User: The target is a polymer-forming cytoskeletal protein from Streptomyces.

Target sequence: MVETNGVHHLLVTVGEHHKLSGMAPKGIRVVSGGHLDLRGVAGRVTVEEGATARIHGMVTGGLYNMGGDVEVYGMVHDGVHDLGETTSRIAPGAVIS

Starting antibody Fv, numbered sequentially along each chain: VH: QVQLQESGPGLVKPSQTLSLTCSFSGFSLSDIYVKAGWIRQPSGKGLEWLAYILGNGRANYNPSLKSRLTISKDTSKNQVSLKITSVTAADTAVYFCARWDTAFFDYWGQGTLVTVSS VL: DIQMTQSTSSLSASVGDRVTITCRASQRIGGLLAWYQQKPGKAVKLLIYYASYLESGVPSRFSGSGSGTDYTLTISSLQQEDFATYFCQQSYLNSYTFGQGTKLEIK

Modelled complex:
Amino acid sequence: MVETNGVHHLLVTVGEHHKLSGMAPKGIRVVSGGHLDLRGVAGRVTVEEGATARIHGMVTGGLYNMGGDVEVYGMVHDGVHDLGETTSRIAPGAVIS
Amino acid sequence: QVQLQESGPGLVKPSQTLSLTCSFSGFSLSDIYVKAGWIRQPSGKGLEWLAYILGNGRANYNPSLKSRLTISKDTSKNQVSLKITSVTAADTAVYFCARWDTAFFDYWGQGTLVTVSS
Amino acid sequence: DIQMTQSTSSLSASVGDRVTITCRASQRIGGLLAWYQQKPGKAVKLLIYYASYLESGVPSRFSGSGSGTDYTLTISSLQQEDFATYFCQQSYLNSYTFGQGTKLEIK
């Protein structure tokens, strides 16, 4: 398990279990084998086939599901885009804009 | 290097349609993550966002102006266009195009003045 | 609709001064706030994103702070090239709204 609560000034690549409580303004890419638990704020989030994302915090640049296992509980700006073979699951309390 | 260039009519008569085009270089509008759009500024006034278009073609409009706005893009020409119908003197402004891939406007054009006058 | 208020429309200062410009949101915006610099005839320049983080290439004399509804831009030692108009902007609900601007002029 990787846990971070600081500021990432560059794109973050997630290839293992990662709980992110800080900020990733330049975005997050979750690659196959990666498991993102987003509690903080990210720019764009991309979730590849074989990856998992649980969005409890905020995505400010759109969420792009390329065939991963995605659940959204928090807030996503500029839409959730299911571009692969899977559909993102949106919890009743989530805010998608 | 990223560059944005607005092109517009300069002068438009009231009730006509105002058409604007932004030409982009240094990146491609076919990039699914990139957003592009328009902000305006009346003389001596603040900035007002108008509309933007997502990589997938979905448009988002300022609700106060939505009924008069149409944004579109032409990826083959690397251009984004805005139309504003039924213009009045209140639409006189400098019009800026911008592009971004986060929540904030990273790159702006230098603006083009449009005057609505009889 | 989230309104952004910059209570000062014009501010006079001298080179070397410390300048603070304020911006208030009509509701909480979660730190989704940017500051921009505008000079006549020039492209608008992003200075600060996410309330407090400098955009690449922006001098370190610029800083941002705030949370909730109240945000500030600070220039620690004003330079000649800093005389411009400064706008805040929120992006919380995909309805990007700007403050009316604060013009920083030579005293």
């Amino acid at each position: 398990m990787v846990e971070t609560n600081g500021v990432h000034h560059l794109l973050v690549t997630v290839g293992e279990h990662h709980k992110l409580s800080g900020m990733a303004p330049k975005g997050i890419r979750v690659v196959s084998g990666g498991h993102l638990d987003l509690r903080g704020v990210a720019g764009r989030v991309t979730v590849e086939e074989g990856a998992t994302a649980r969005i409890h915090g905020m995505v400010t640049g759109g969420l792009y599901n390329m065939g991963g296992d995605v659940e959204v509980y928090g807030m996503v700006h500029d839409g959730v885009h299911d571009l692969g073979e899977t559909t993102s699951r949106i919890a009743p309390g989530a805010v998608i804009s | 290097q990223v560059q944005l260039q607005e092109s517009g009519p300069g002068l438009v008569k009231p009730s006509q349609t105002l058409s604007l085009t932004c030409s982009f270089s240094g990146f491609s509008l076919s990039d699914i993550y990139v957003k592009a759009g328009w902000i305006r500024q009346p003389s001596g006034k603040g900035l007002e966002w108008l509309a933007y278009i997502l990589g997938n073609g979905r448009a988002n409009y300022n609700p106060s102006l939505k009924s008069r706005l149409t944004i579109s893009k032409d990826t083959s020409k690397n251009q984004v266009s805005l139309k504003i119908t039924s213009v009045t003197a209140a639409d006189t402004a400098v019009y800026f195009c911008a592009r971004w891939d986060t929540a904030f406007f990273d790159y702006w054009g230098q603006g083009t003045l449009v005057t609505v006058s009889s | 609709d989230i309104q952004m208020t910059q209570s000062t429309s014009s501010l006079s200062a001298s080179v070397g001064d410390r300048v603070t410009i304020t911006c208030r949101a009509s509701q909480r915006i979660g730190g989704l706030l940017a500051w921009y610099q505008q000079k006549p005839g020039k492209a608008v320049k992003l200075l600060i994103y996410y309330a407090s983080y400098l955009e690449s290439g922006v001098p370190s004399r610029f800083s941002g702070s705030g949370s909730g509804t109240d945000y500030t831009l600070t220039i620690s030692s004003l330079q000649q090239e800093d005389f411009a108009t400064y706008f805040c902007q929120q992006s919380y609900l995909n309805s990007y709204t700007f403050g009316q601007g604060t013009k920083l002029e030579i005293k």

Reply: Every structure and binding outcome here comes from computation, with no experimental measurement behind it.

User: The first step swaps heavy-chain Ala103 to Leu. In CDR-H3, the alanine only grazes target Thr60. What happens?

Reply: The swap is predicted to be very harmful compared with the start. No reliable binding pose emerges, possibly because there is too little room for leucine.

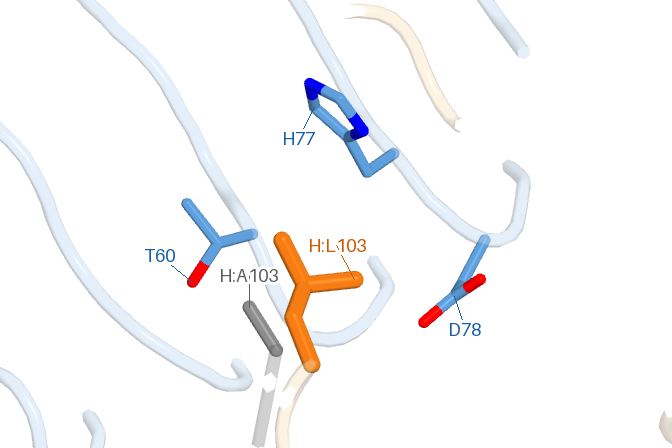
Heavy-chain Ala103 to Leu, with the old side chain gray, the new one orange, and target Thr60, His77 and Asp78 blue. Only one of the repeated predictions is pictured each time, with dashes for its possible hydrogen bonds; a bond that most other predictions lack is treated as absent in the text.

User: What about light-chain Leu32 to His? This CDR-L1 leucine rests against target Met58 and Thr60.

Reply: It is predicted to be severely damaging, leaving the antibody's placement uncertain. A polar ring probably substitutes poorly for leucine against the greasy methionine.

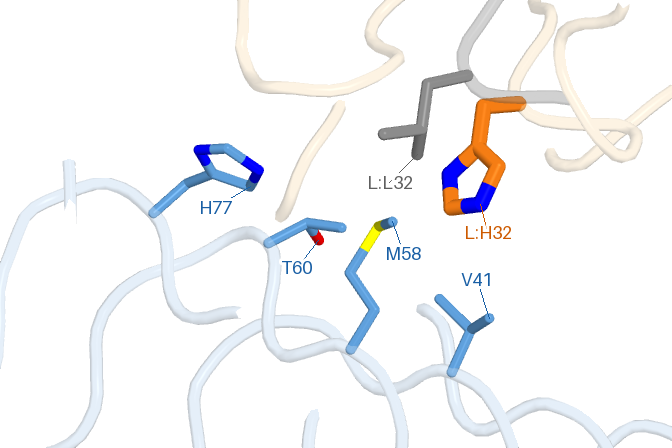
Light-chain Leu32 to His, beside target Val41, Met58, Thr60 and His77.

User: The next step combines heavy-chain Leu54 to Phe with light-chain Ser52 to Ala and Tyr53 to Thr. The CDR-H2 leucine touches target Asp78. In CDR-L2, the serine has no steady partner, while the tyrosine covers target Val7, His9 and Met23.

Reply: Together they are predicted to be very harmful, and no dependable complex forms. Crowding by phenylalanine or loss of the tyrosine's packing could be responsible, but the effects cannot be separated.

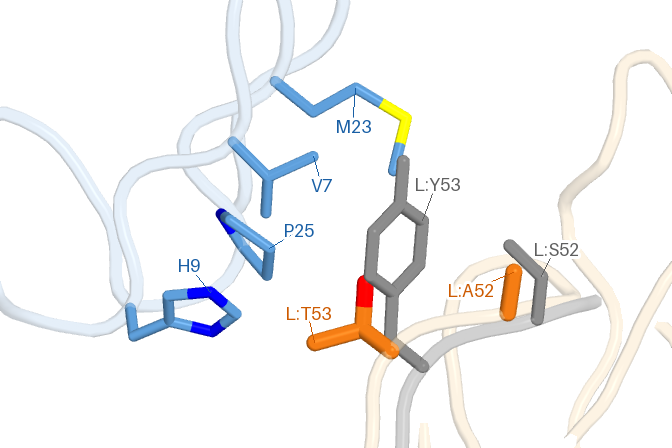
Light-chain Tyr53 to Thr and Ser52 to Ala, with target Val7, His9, Met23 and Pro25.

User: And heavy-chain Tyr33 to Thr? This CDR-H1 ring lies against target Arg44, Tyr64 and Met66.

Reply: Threonine is predicted to be highly damaging, with no convincing pose. It is probably too short to replace the ring's broad contact.

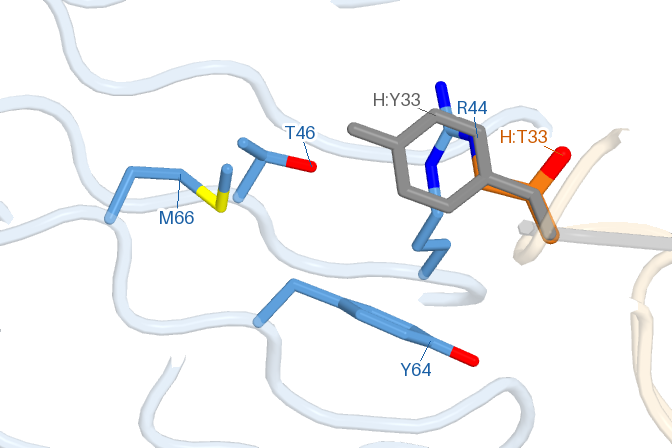
Heavy-chain Tyr33 to Thr, near target Arg44, Thr46, Tyr64 and Met66.

User: How does heavy-chain Thr102 to Leu fare? The CDR-H3 threonine brushes target Pro25 and Thr60.

Reply: This is predicted to be harmful. Leucine reaches target Gly43 and some contacts form elsewhere, but heavy-chain Leu54 and light-chain Tyr49 and Tyr50 lose packing against target Asp78, Pro25 and Val41, respectively. The added bulk may shift the whole antibody.

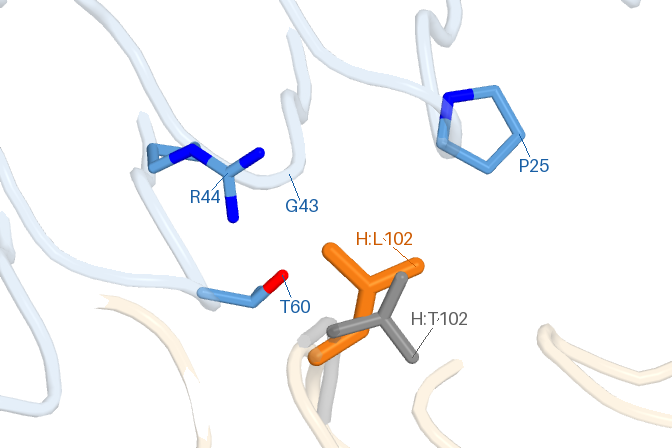
Heavy-chain Thr102 to Leu, among target Pro25, Gly43, Arg44 and Thr60.

User: Next is heavy-chain Arg58 to Lys, in CDR-H2. The arginine hydrogen-bonds to the backbone of target Ser97.

Reply: Lysine is predicted to be harmless but brings no gain, so the start remains the running best. It makes no steady target contact, suggesting that the hydrogen bond is dispensable.

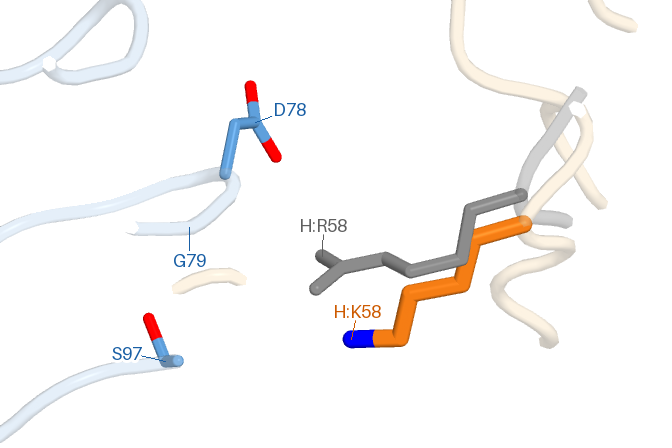
Heavy-chain Arg58 to Lys, near target Asp78, Gly79 and Ser97.

User: What of light-chain Tyr92 to Trp? This CDR-L3 tyrosine sits on target Met58 and Met75, and its backbone hydrogen-bonds to target His77.

Reply: The swap is predicted to be helpful and enters the running best. Tryptophan keeps both methionine contacts, although target His77 loses that hydrogen bond and its packing with light-chain Asn94. A ring without tyrosine's hydroxyl may suit the nonpolar methionines better.

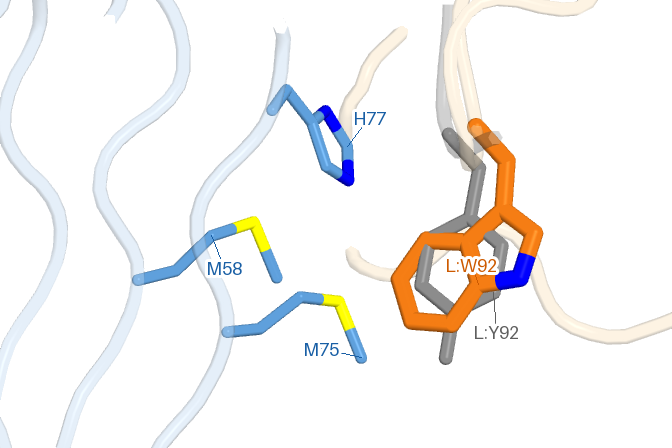
Light-chain Tyr92 to Trp, with target Met58, Met75 and His77.

User: On that background comes heavy-chain Arg58 to Phe. The arginine now only skims target Asp78, Gly79 and Ser97.

Reply: Phenylalanine is predicted to be very damaging, and the pose becomes unreliable. Given the lysine result, this polar edge may favor a flexible, positive side chain over a rigid hydrophobic ring.

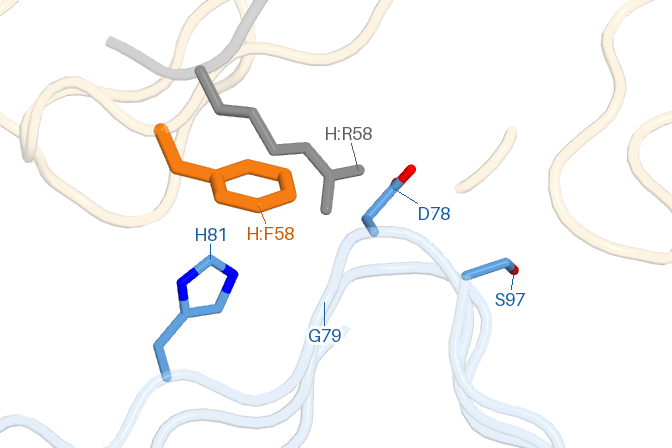
Heavy-chain Arg58 to Phe, beside target Asp78, Gly79, His81 and Ser97.

User: What does heavy-chain Val34 to Phe do? This CDR-H1 valine has no lasting target contact.

Reply: It is predicted to be tolerated, with essentially no change, and is not kept. Phenylalanine also stays off the target, which probably explains the indifference.

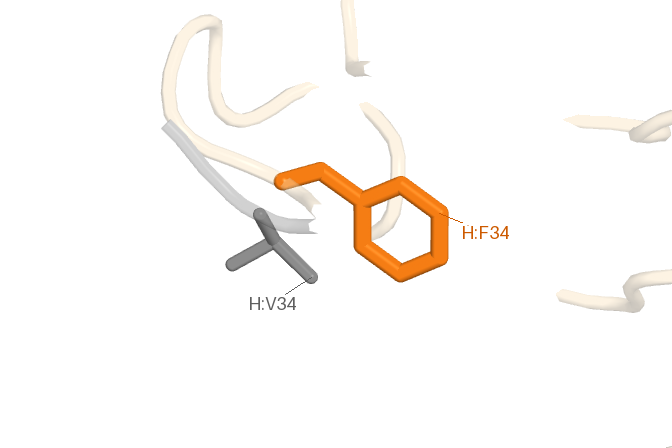
Heavy-chain Val34 to Phe, with no target residue close enough to draw.

User: And heavy-chain Thr102 to Tyr? The threonine lightly touches target Pro25, Thr60 and Gly61.

Reply: That swap is predicted to be harmful, even though the ring reaches target Lys26. As with leucine, a new contact apparently fails to offset the cost of fitting a larger residue here.

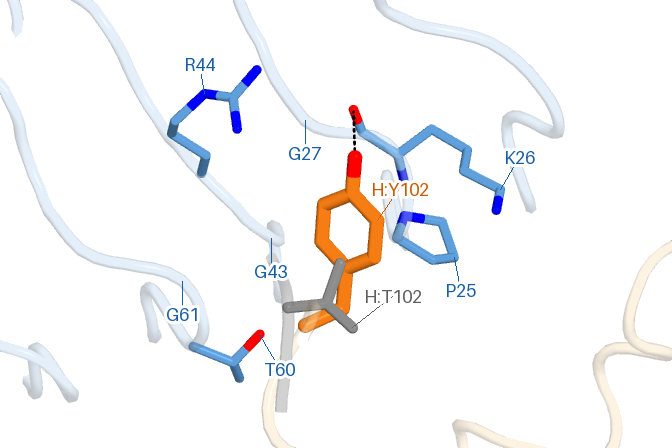
Heavy-chain Thr102 to Tyr, among target Pro25, Lys26, Gly43, Thr60 and Gly61.

User: Now come heavy-chain Tyr33 to Val and Lys35 to Arg, plus light-chain Leu32 to Trp. On the target, the tyrosine contacts Arg44 and Tyr64, the lysine forms a salt bridge with Asp78, and the leucine meets Met58 and Thr60.

Reply: The set is predicted to be severely damaging and yields no trustworthy pose. Losing the tyrosine ring is a plausible cause, given the threonine result there, but either enlarged residue could also clash.

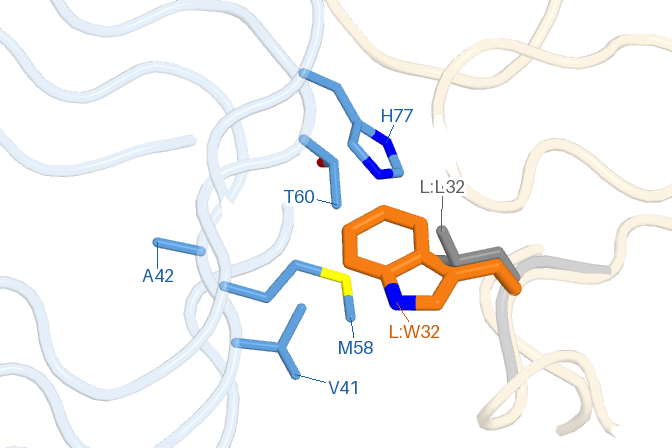
Light-chain Leu32 to Trp, laid onto the earlier design's pose near target Val41, Met58, Thr60 and His77.

User: How about light-chain Tyr53 to Leu? The tyrosine currently leans on target Val7 and Met23.

Reply: Leucine is predicted to be advantageous and joins the running best. It keeps those contacts and adds target Pro25, while packing against target Ser97 passes from light-chain Asn94 to Leu93. A branched hydrocarbon likely fits the nonpolar patch more snugly.

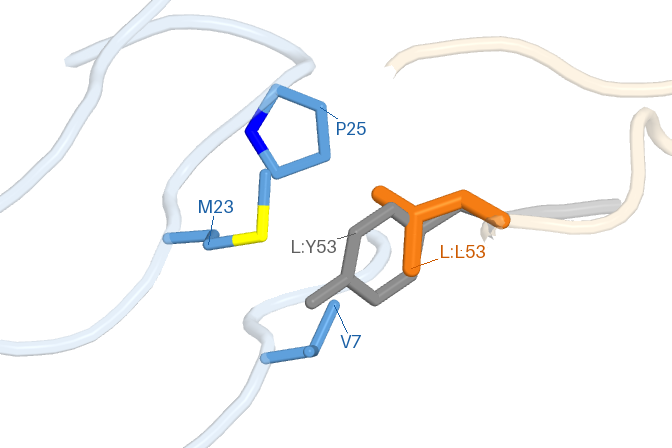
Light-chain Tyr53 to Leu, with target Val7, Met23 and Pro25.

User: Another step joins heavy-chain Trp100 to Ile with light-chain Asn94 to Ser and Ser95 to Thr. Only the CDR-L3 asparagine steadily engages the target, touching His77 and hydrogen-bonding to Asp78 and Ser97.

Reply: The combination is predicted to be helpful, and all three swaps carry forward. The new serine preserves those hydrogen bonds and nestles against target Ser97. Heavy-chain Asp101 gains a salt bridge to target Lys26, while heavy-chain Lys35 loses packing with target Asp78 but keeps its salt bridge. The loops may settle better, though no single swap can take the credit.

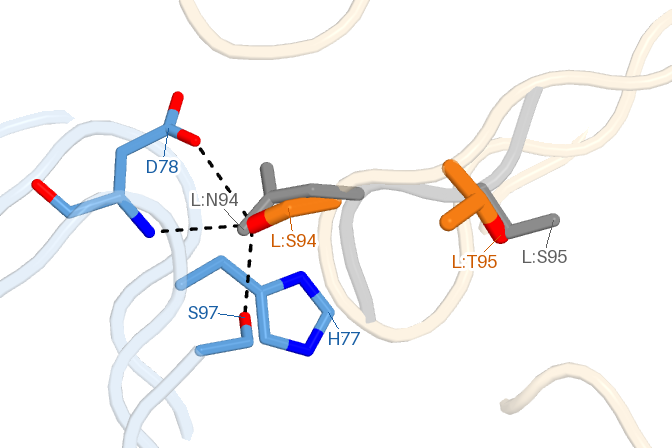
Light-chain Asn94 to Ser and Ser95 to Thr, near target His77, Asp78 and Ser97.

User: What about heavy-chain Ile32 to Asp and Leu54 to Arg, with light-chain Leu32 to Ile? The heavy-chain pair touch target Tyr64 and Asp78, respectively, and the light-chain leucine touches target Met58 and Thr60.

Reply: This step is predicted to be very harmful, with no well-defined pose. Adding charges at packing sites or changing the leucine's branching could each spoil the fit.

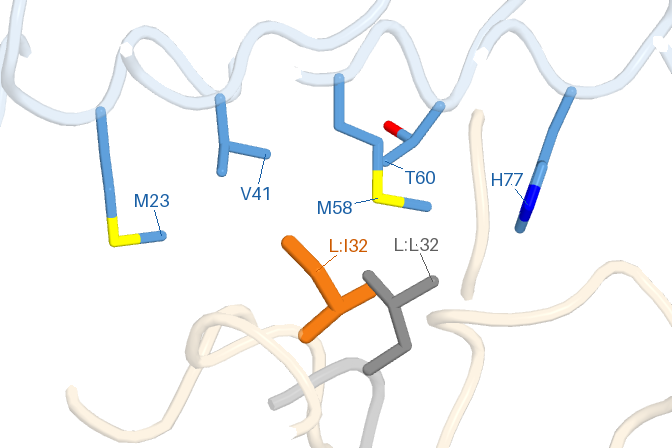
Light-chain Leu32 to Ile, among target Met23, Val41, Met58, Thr60 and His77.

User: Then light-chain Leu93 to Thr? The leucine lies against target Met75 and Ser97, with its backbone hydrogen-bonded to target His77.

Reply: Threonine is predicted to be damaging. It merely grazes target His77, and although light-chain Trp92 picks up a backbone bond there, other light-chain contacts with target Met58, Thr60 and Asp78 thin out. The longer nonpolar side chain probably helps seat the loop.

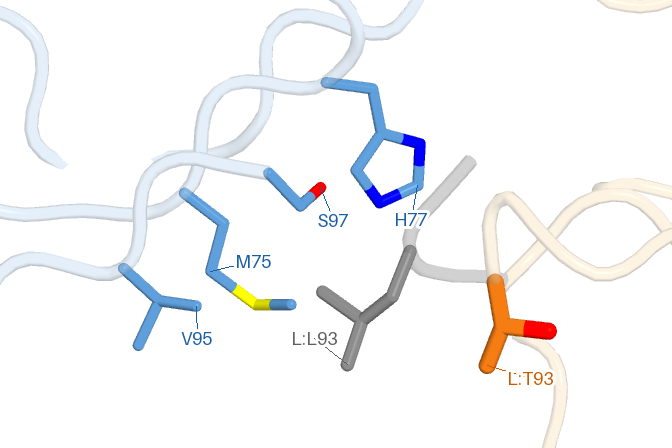
Light-chain Leu93 to Thr, beside target Met75, His77, Val95 and Ser97.

User: How does light-chain Trp92 to Lys fare? The tryptophan spans target Met58 and Met75.

Reply: It is predicted to be highly harmful. Lysine retains target Met58 and gains a backbone bond to His77, but loses Met75. Light-chain Leu32 and Tyr50 also lose packing with target Thr60. A slim, charged side chain likely covers the methionines poorly.

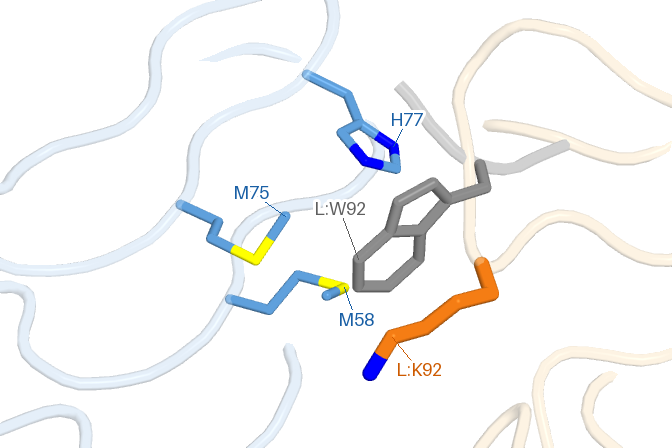
Light-chain Trp92 to Lys, with target Met58, Met75 and His77.

User: And light-chain Trp92 to Phe, starting from the same methionine contacts?

Reply: Phenylalanine is predicted to be tolerated, about level with tryptophan, which stays in the running best. Both methionines remain covered, despite some lost packing elsewhere. A largely nonpolar ring seems to matter more than its size.

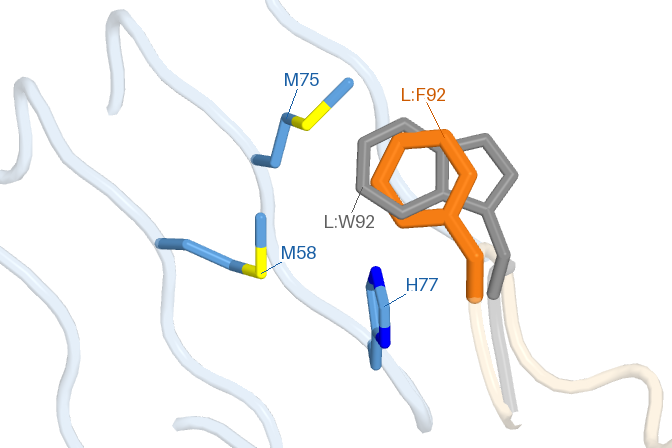
Light-chain Trp92 to Phe, near target Met58, Met75 and His77.

User: What about heavy-chain Leu54 to Phe with light-chain Leu32 to Val and Ser94 to Asn? On the target, the first touches Asp78, the second meets Met58 and Thr60, and the third hydrogen-bonds to Asp78 and Ser97.

Reply: These swaps are predicted to be very damaging, leaving no credible pose. Asparagine fits in earlier designs, so suspicion falls on the leucine replacements, though neither is isolated.

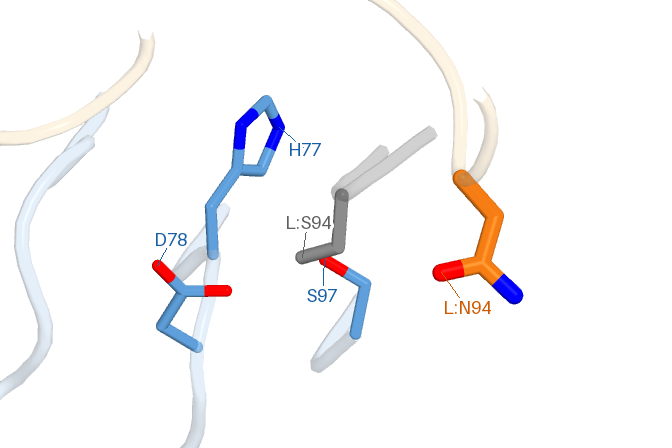
Light-chain Ser94 to Asn, laid onto the earlier design's pose beside target His77, Asp78 and Ser97.

User: Which design is best overall?

Reply: It carries heavy-chain Trp100 to Ile and light-chain Tyr53 to Leu, Tyr92 to Trp, Asn94 to Ser and Ser95 to Thr. Together these are predicted to be highly advantageous over the start, with a confidently modelled interface.

Final sequence: VH: QVQLQESGPGLVKPSQTLSLTCSFSGFSLSDIYVKAGWIRQPSGKGLEWLAYILGNGRANYNPSLKSRLTISKDTSKNQVSLKITSVTAADTAVYFCARIDTAFFDYWGQGTLVTVSS VL: DIQMTQSTSSLSASVGDRVTITCRASQRIGGLLAWYQQKPGKAVKLLIYYASLLESGVPSRFSGSGSGTDYTLTISSLQQEDFATYFCQQSWLSTYTFGQGTKLEIK

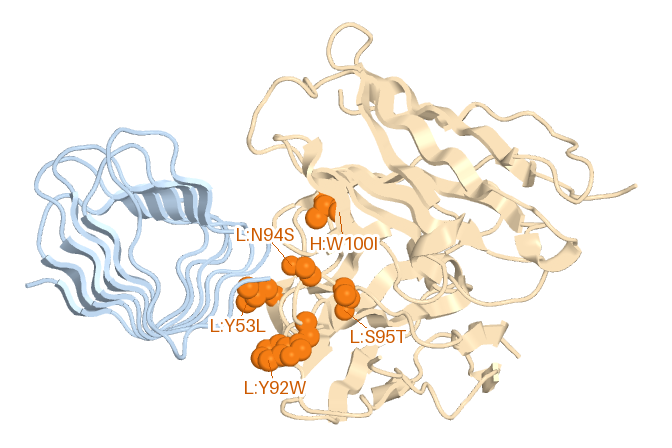
The whole final complex, with the target pale blue, the antibody pale orange and side chains that differ from the start as orange spheres.

User: What does this target want from a binder?

Reply: The predictions favor nonpolar light-chain packing: Trp or Phe at 92 over target Met58 and Met75, flanked by light-chain Leu32 and Leu93, with light-chain Leu53 against target Val7 and Pro25. On the heavy chain, they favor the Tyr33 ring against target Arg44 and Tyr64, small residues at heavy-chain 102 and 103, and Arg or Lys at 58.

The best model also surrounds target Asp78 with heavy-chain Lys35, Tyr52 and Leu54 and light-chain Ser94, and pairs target Lys26 with heavy-chain Asp101, although no swap tests these residues alone.

The predictions disfavor bulk at heavy-chain 102 and 103, phenylalanine at heavy-chain 58, loss of the ring at heavy-chain 33, and polar or charged replacements at light-chain 32, 92 and 93.